# Shaping a minibinder for a dihydrodipicolinate synthase family protein

Our target is a bacterial protein of the dihydrodipicolinate synthase family: MADLKGINLAMQTPFDGNGAIDYSVFEELIEKYISAGVHGLVLGAGTGQHPYLTEAECNQLYEVGAKRIAGRCNFTCQTSALNMDEVIRRSRQAESVGADALMVLPPYLEGPSDEDGIFSFYKEIDAAVGVDIVGYNIPQATGISVSPRLFDRLSGLSNFNYIKDSAGDFTVHQEYLQTGGTVLNGCDTTTLYALMAGARGVIWGAANYMPDEAVELYNLVAAKDYERALELWQRMLPSLLFIWRAPYTPSVLRAAQLRGFGTGNVRKPLAKLSSEQDMALRAALAPLFEVAS

We start from this 88-residue minibinder: MSRVLTDDELREALRSFLERAEQKGDSLEFAAFVVAQAVKEGGAEDTDALFRYADELAADPDVTYETAADLLAEYLIENGLAGYFKGR

In silico complex, binder last:
């Protein structure tokens, strides 16, 4: 079973000017992120624009990703779907190309949204695969909560070992930490504090534009150098606050482009930032860079 | 906190900054913006033209990080903005 410790970068999917996946840039990004020292890559997540990819595109993305990563870091694939035959088919495909873990949203949109219904959904997926499952709590996007109580129950399944918690309620985040399962932080603005509180790692979209700094933050916390960790965090925080309140994925991809990572393109109907938003993003990124020495 | 730099000190500071930006892989667009932002944070008013100039420099395919540093420094000096550039 994989250990999803540390920085699991929620990897962008680069598109060319025609809206097709740019696999040459994708492989280049994998090399850059691995060279920065990230502990894992998560493909086809929200930051990877999963809802805007076809099943065939996800399958090819995961196959190319697996070959390029070649076991140099953990490799997680999002396989979310609402149709049970589809989510199982996607999950088996990702397993077959060598995914170390699967990340799966609860049955968003109409549900079921009750505890037993969500449990049954994940239980069927768990029975169909032999790799780790990362549950995903992001109620602001799904309308459905995977509560700490439900997560504790789910962690009794054979392969359900992780929860990615992106809700931003740090009291609840700490309740997950009291369960028998393993917690990955997914809320960009609480990353430092989640690591200090005992989260095993993070699945982090903002790492796309600051992979070196993300790894440095993790290393500083692991070394208990909290003073330097806080100083670094304070330089990260303006951009983290901006992207949390702005169109998230367009902001992350633009920030990454500005920092030398990827094309900055999003797939319709996602839109690039307005000129005002772009100016604000650039100002929020500036603290990551020291002007005078 | 920071003192006003001489024109030569400004040129050297911007060359050093743009060299570091290039080594890190930051885009010229971002690096030039950060210079403009530092001038604004130093108290300059009416900086729209400076930000526009920074964007124009970064969009020019013939401009390198080295030439951008020189062009930004001369722009700041010529337009009376050099005194607002405050290092961090």
């Amino acid at each position: 079973m994989a250990d999803l410790k540390g920085i699991n970068l929620a990897m962008q999917t680069p598109f060319d000017g025609n809206g097709a996946i740019d696999y040459s840039v994708f492989e280049e990004l994998i090399e850059k992120y691995i060279s920065a020292g990230v502990h894992g890559l998560v493909l086809g997540a929200g930051t990877g624009q999963h809802p805007y990819l076809t099943e065939a595109e996800c399958n090819q993305l995961y196959e190319v990703g697996a070959k390029r990563i070649a076991g140099r870091c953990n490799f997680t694939c999002q396989t979310s779907a609402l149709n049970m035959d589809e989510v199982i088919r996607r999950s088996r495909q990702a397993e077959s190309v060598g995914a170390d873990a699967l990340m799966v949203l609860p049955p968003y949109l109409e549900g079921p949204s009750d505890e037993d219904g969500i449990f049954s959904f994940y239980k069927e997926i768990d029975a169909a695969v032999g790799v780790d499952i990362v549950g995903y709590n992001i109620p602001q996007a799904t309308g459905i909560s995977v509560s700490p109580r439900l997560f504790d129950r789910l962690s009794g399944l054979s392969n359900f070992n992780y929860i990615k918690d992106s809700a931003g309620d740090f009291t609840v985040h700490q309740e997950y930490l009291q369960t028998g399962g393993t917690v990955l932080n997914g809320c960009d603005t609480t990353t430092l504090y989640a690591l200090m509180a005992g989260a095993r790692g993070v699945i982090w979209g903002a790492a796309n534009y600051m992979p070196d700094e993300a790894v440095e933050l993790y290393n500083l916390v692991a070394a208990k150098d909290y003073e330097r960790a806080l100083e670094l965090w304070q330089r990260m925080l303006p951009s983290l606050l901006f992207i949390w309140r702005a169109p998230y994925t367009p902001s992350v991809l633009r920030a990454a482009q500005l920092r030398g990572f990827g094309t900055g393109n999003v797939r319709k109907p996602l839109a690039k930032l307005s000129s005002e938003q772009d100016m604000a993003l650039r100002a929020a990124l500036a603290p990551l860079f020291e002007v005078a020495s | 906190m920071s003192r006003v730099l001489t024109d030569d000190e400004l040129r050297e500071a911007l060359r050093s900054f743009l060299e570091r930006a290039e080594q890190k892989g930051d885009s010229l667009e971002f690096a030039a913006f950060v210079v403009a932002q530092a001038v604004k944070e130093g108290g300059a008013e009416d900086t729209d033209a400076l930000f526009r100039y920074a964007d124009e420099l970064a969009a020019d395919p013939d401009v390198t990080y080295e030439t951008a540093a020189d062009l930004l420094a001369e722009y700041l000096i010529e337009n009376g903005l050099a005194g607002y550039f405050k290092g961090r």

Let's look at the site. The target offers a largely nonpolar surface, with Leu258, Met279, Ala283, Leu285 and Ala286 on helices and Phe289 and Val291 on a loop. Its Arg254, Arg259 and Arg282 add positive charge. Every structure and binding outcome here is computed, not measured.

All the target residues we meet are numbered above 200, and all replacements are in the binder. Each trial starts from the best design so far, which we call the baseline.

## Phenylalanine 33 to tyrosine, phenylalanine 51 to glutamate

Phe33, on the binder's second helix, rests against the target's Met279, Arg282 and Ala283. Phe51, on the third, just grazes Met279. Compared with the baseline, the binder carrying both replacements shows a large loss of predicted affinity.

Tyr33 gains a hydrogen bond to the backbone of Ala283, but neither new residue holds on to Met279. Uncovering that methionine may be costly, though we cannot separate the two replacements.

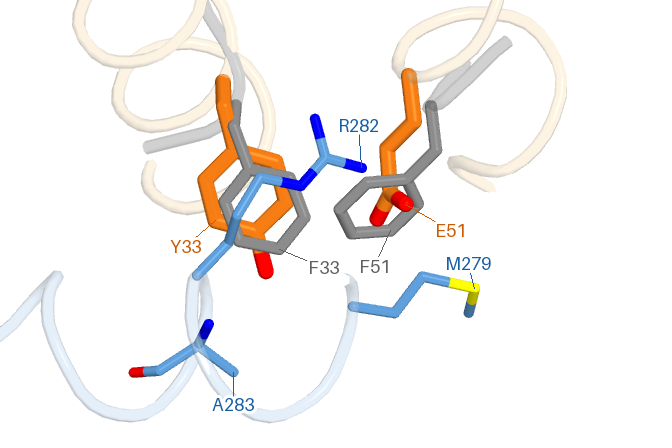
Phenylalanine 33 to tyrosine and phenylalanine 51 to glutamate, with old side chains gray, new ones orange, and target Met279, Arg282 and Ala283 blue. Here and below, any dashes link polar atoms that lie close in one sampled model; the text counts only contacts that most of the models share.

## Valine 34 to glutamate, phenylalanine 85 to tryptophan

Val34, on the second helix, touches the target's Ala286, while Phe85, in a loop, touches Val291. In the model, this pair seems to hurt binding badly.

Glu34 lies against Ala286 and Phe289, Trp85 finds no lasting partner, and the binder's Phe17 loses Glu290 and Val291. A charge on a nonpolar patch could explain this, as could an oversized ring.

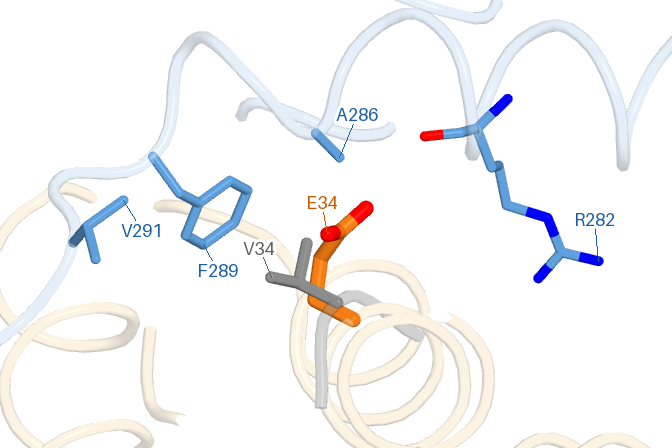
Valine 34 to glutamate, with target Arg282, Ala286, Phe289 and Val291.

## Phenylalanine 85 to isoleucine

Now Phe85, with its contact to the target's Val291, changes alone. With the baseline as reference, predicted affinity increases.

Ile85 keeps that contact. Elsewhere, Ala13 reaches Ala292, Gln37 reaches Ala286, and Gly25 forms a backbone hydrogen bond with Gly260, although Phe17 leaves Glu290 and Glu29 leaves Leu258. Perhaps the smaller side chain lets the whole binder settle better. We carry Ile85 forward.

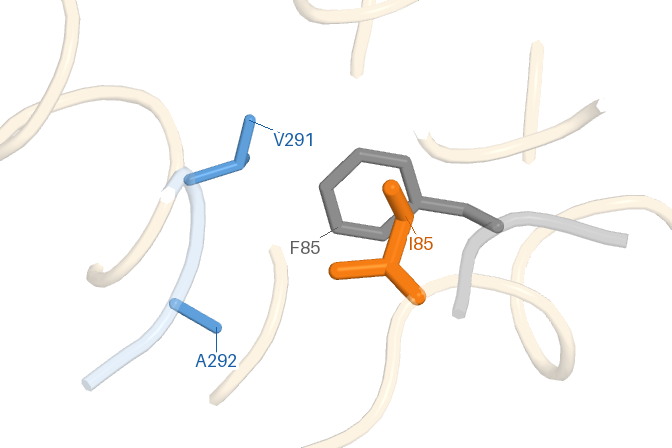
Phenylalanine 85 to isoleucine, with target Val291 and Ala292.

## Alanine 38 to lysine, arginine 88 to leucine

Ala38, on the second helix, sits against the target's Val291. Arg88, at the binder's end, only brushes Ala292 and Ser293. Judged against the baseline, the pair confers diminished binding in the model.

Lys38 has no stable contact, Leu88 hardly reaches Ala292, and the first helix loses contacts with the target's loop. A long, charged side chain may suit Val291 poorly, but either replacement could be responsible.

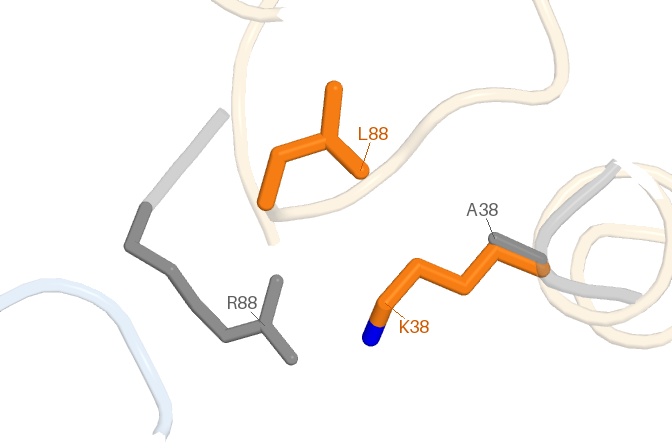
Alanine 38 to lysine and arginine 88 to leucine, with the old binder laid onto the new pose.

## Phenylalanine 33 to tyrosine, aspartate 55 to tyrosine

Recall that Phe33 covers the target's Met279, Arg282 and Ala283. Asp55, on the third helix, forms a salt bridge with that same arginine. If the binder takes on both tyrosines, its engagement is predicted to be severely impaired.

The bridge disappears, and Tyr33 again misses Met279. Tyr33 now looks suspect, but we have not seen it alone, and the lost charge pair may matter too.

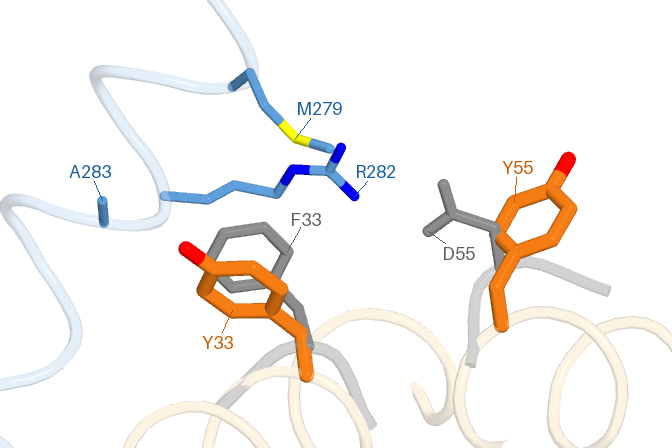
Phenylalanine 33 and aspartate 55 to tyrosine, with target Met279, Arg282 and Ala283.

## Aspartate 26 to glutamate

Asp26, in the loop between the first two helices, pairs with the target's Arg259 and leans on Phe289. The predicted effect of lengthening it is negative.

Glu26 keeps both interactions, but Gly25 loses its hydrogen bond to Gly260, Phe30 leaves Arg259, and Val34 leaves Ala286. The extra methylene may push the loop out of position.

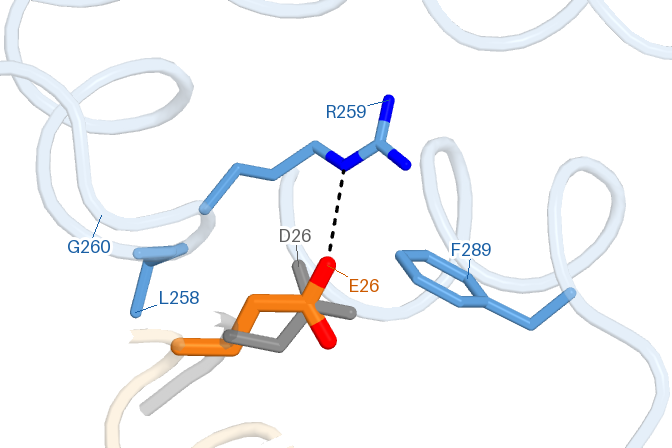
Aspartate 26 to glutamate, with target Leu258, Arg259, Gly260 and Phe289.

## Lysine 86 to phenylalanine

Lys86, in the binder's tail, scarcely meets the target's Ala292. Compared with the baseline, the phenylalanine variant shows a loss of computed affinity.

The ring does contact Val291 and Ala292, but the binder's Ala38 and Ala13 lose those same partners. It may simply displace packing that was already useful.

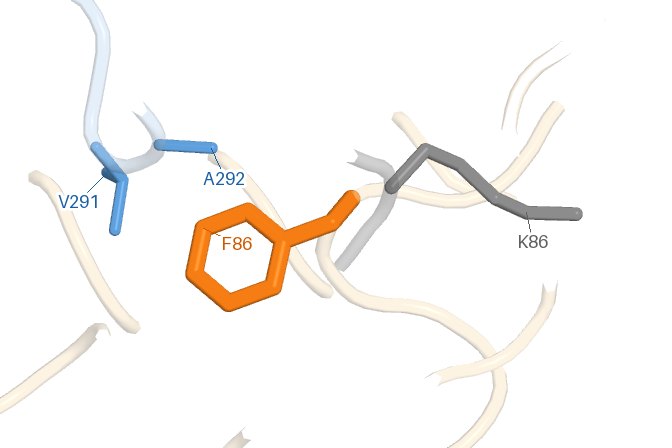
Lysine 86 to phenylalanine, with target Val291 and Ala292.

## Phenylalanine 30 to leucine, glutamine 37 to tyrosine

Both positions lie on the second helix. Phe30 nestles among the target's Leu258, Arg259, Arg282, Leu285 and Phe289, and Gln37 touches Ala283 and Ala286. In the model, this pair seems to help binding.

Both new residues keep the old partners, while Phe17 regains Glu290 and Glu29 regains Leu258. Leucine may fit more comfortably, or tyrosine may cover the alanines better. We cannot assign the credit, and both join the baseline.

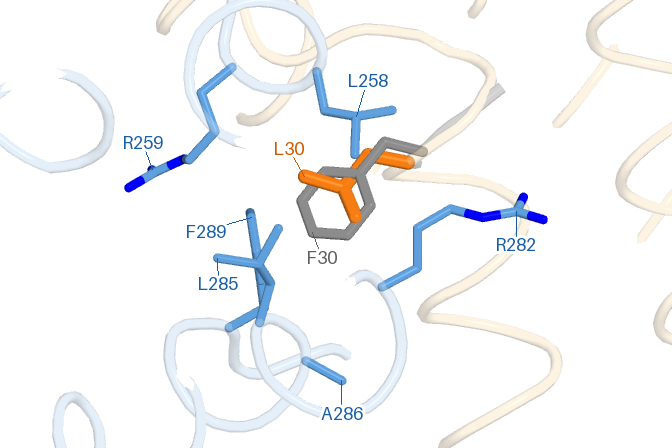
Phenylalanine 30 to leucine, with target Leu258, Arg259, Arg282, Leu285, Ala286 and Phe289.

## Valine 34 to isoleucine

Val34 now rests on the target's Ala286 and Phe289. Following this replacement, predicted affinity is maintained.

Ile34 touches the same residues, so there seems to be room for another carbon but no reward for it. We keep valine.

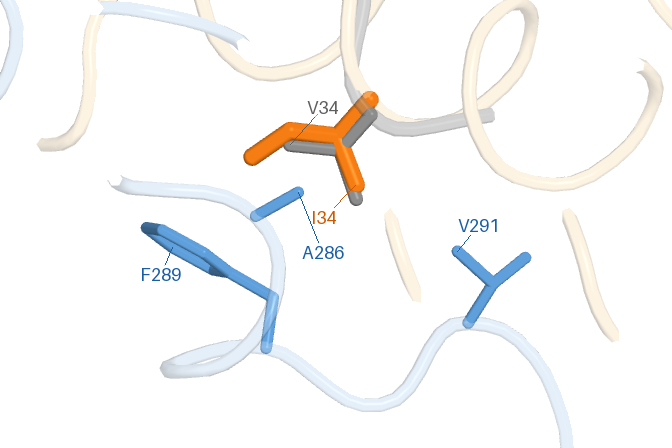
Valine 34 to isoleucine, with target Ala286, Phe289 and Val291.

## Alanine 38 to valine, arginine 88 to lysine

Ala38 still meets the target's Val291, and Arg88 skims Ser293. Judged against the baseline, the pair confers essentially no change in predicted binding.

Val38 keeps the nonpolar contact that lysine lost, and Lys88 settles against Ser293. A modest nonpolar side chain appears acceptable at position 38. The baseline stands.

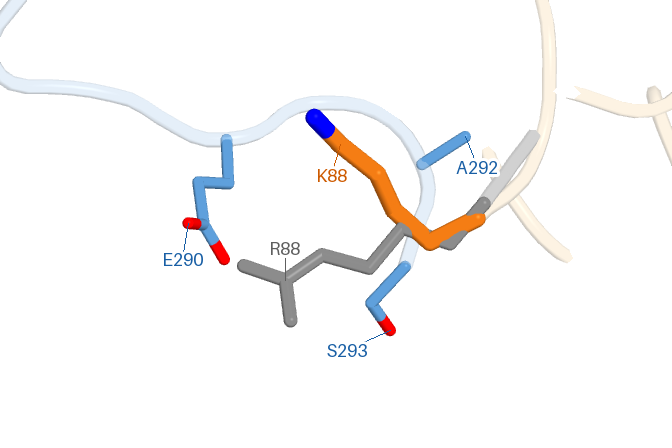
Arginine 88 to lysine, with target Glu290, Ala292 and Ser293.

## Arginine 88 to histidine

Here Arg88, with its faint contact to the target's Ser293, changes alone. If the binder takes on histidine, its engagement is expected to be preserved.

His88 lies against Ser293, and their backbones share a hydrogen bond. Both residues end their chains, where flexibility may make contacts worth little. Arginine stays.

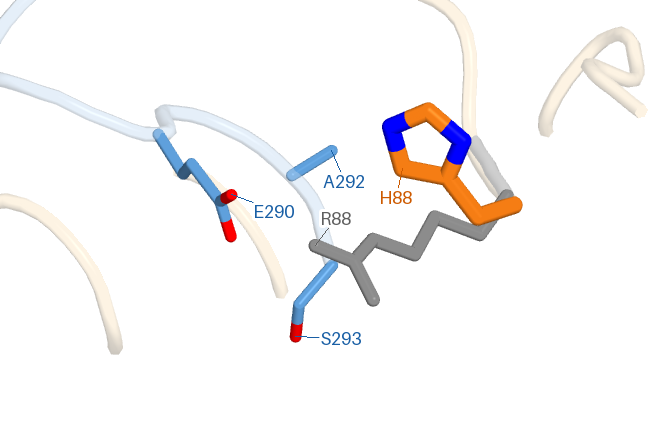
Arginine 88 to histidine, with target Glu290, Ala292 and Ser293.

## Aspartate 26 to asparagine

We return to Asp26, salt-bridged to the target's Arg259 and touching Phe289. The predicted effect of removing its charge is about neutral.

Asn26 hydrogen-bonds to Arg259 and keeps Phe289, though Leu30 loses Arg259. Set beside the glutamate result, this suggests that length matters more than charge here. We retain aspartate.

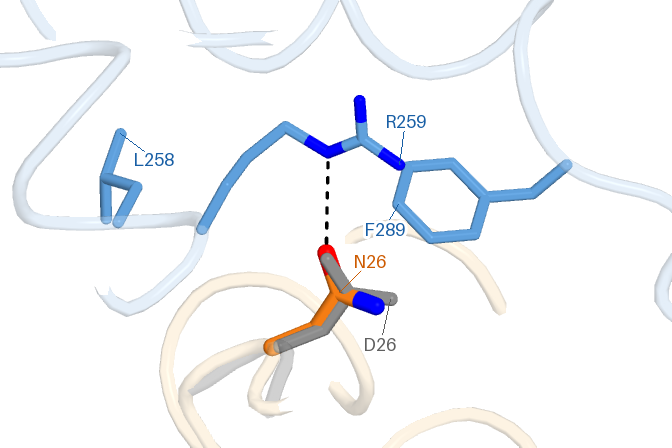
Aspartate 26 to asparagine, with target Leu258, Arg259 and Phe289.

## Phenylalanine 17 to glutamine

Phe17, on the first helix, lies across the target's Phe289, Glu290 and Val291. Compared with the baseline, the glutamine variant loses predicted affinity.

Gln17 only grazes that loop, and the binder's Lys24 loses its salt bridge to Asp212. A flexible amide probably cannot stand in for the ring's broad nonpolar face.

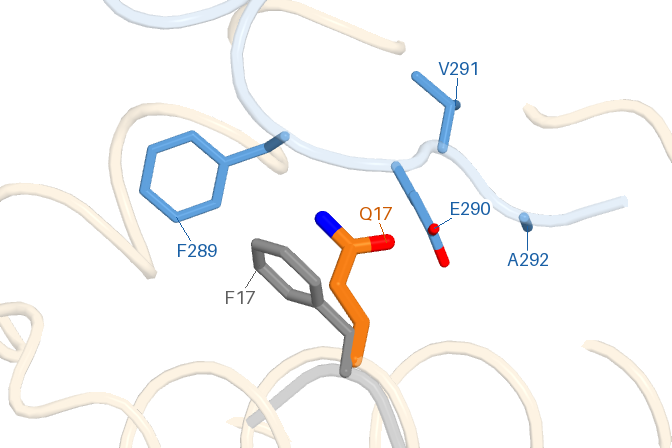
Phenylalanine 17 to glutamine, with target Phe289, Glu290, Val291 and Ala292.

## Phenylalanine 17 to arginine

The same ring, on the same target loop, now becomes arginine. In the model, this seems to hurt binding greatly.

Arg17 contacts Phe289 and Val291 and hydrogen-bonds to the backbone of Glu290. But the binder's Arg20 loses its own bond there, and the Lys24 bridge goes again. Arginine may compete with its neighbour while placing charge on a nonpolar surface.

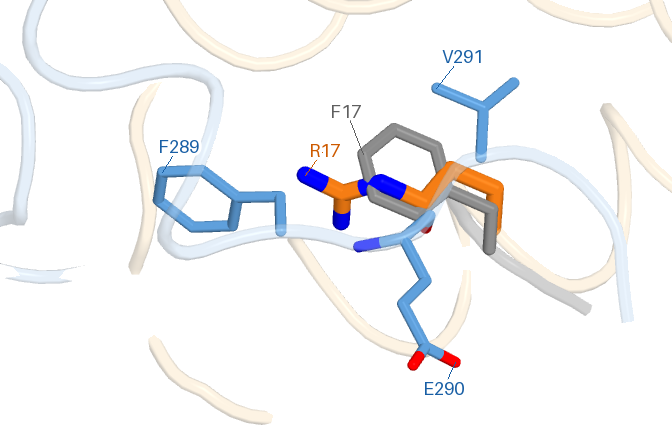
Phenylalanine 17 to arginine, with target Phe289, Glu290 and Val291.

## Lysine 24 to histidine, lysine 86 to leucine

Lys24, on the first helix, bridges to the target's Asp212, and Lys86 lightly brushes Ala292. With the baseline as reference, predicted affinity is roughly maintained.

His24 hydrogen-bonds to Asp212, Leu86 stays peripheral, and Phe17 slips off Glu290. The hydrogen bond may substitute adequately for the bridge. Neither replacement is kept.

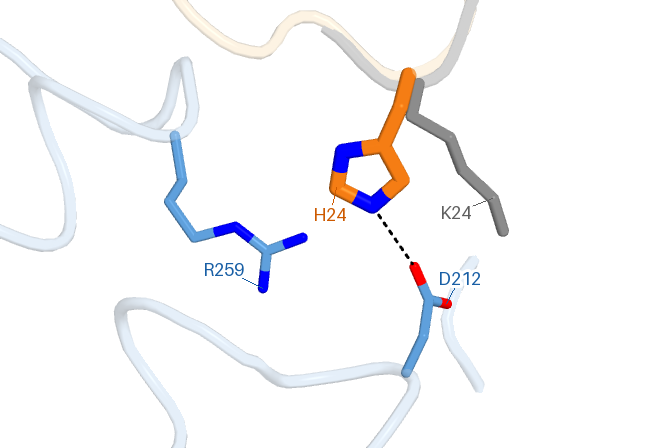
Lysine 24 to histidine, with target Asp212 and Arg259.

## The design with Leu30, Tyr37 and Ile85

Our best design combines phenylalanine 85 to isoleucine, phenylalanine 30 to leucine and glutamine 37 to tyrosine. It is predicted to bind far better than the start.

Here is its sequence: MSRVLTDDELREALRSFLERAEQKGDSLELAAFVVAYAVKEGGAEDTDALFRYADELAADPDVTYETAADLLAEYLIENGLAGYIKGR

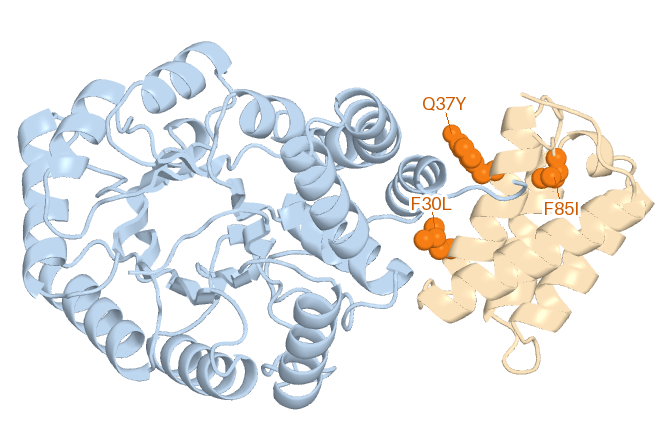
The final complex, with the target pale blue, the binder pale orange, and side chains that differ from the start as orange spheres.

So what does this target want? The predictions favor a mostly nonpolar face on the binder's second helix: Leu30 together with Tyr37, phenylalanine at 33, valine or isoleucine at 34, and alanine or valine at 38. Around the target's Val291, they favor phenylalanine at binder position 17 and isoleucine over an aromatic ring at 85.

Polar contacts frame that face. A short aspartate or asparagine at 26 meets the target's Arg259, Glu29 and Asp55 pair with Arg254 and Arg282, and Lys24 reaches Asp212. Arg20, Gly25 and Ser27 hydrogen-bond to the target's backbone.

The predictions argue against polar or charged residues at 17, a longer side chain at 26, and phenylalanine at 86. From paired replacements, and so less certainly, they also discourage charge at 34, 38 or 51, tyrosine at 33, and giving up Asp55. Judge any new contact by what it displaces as well as by what it adds.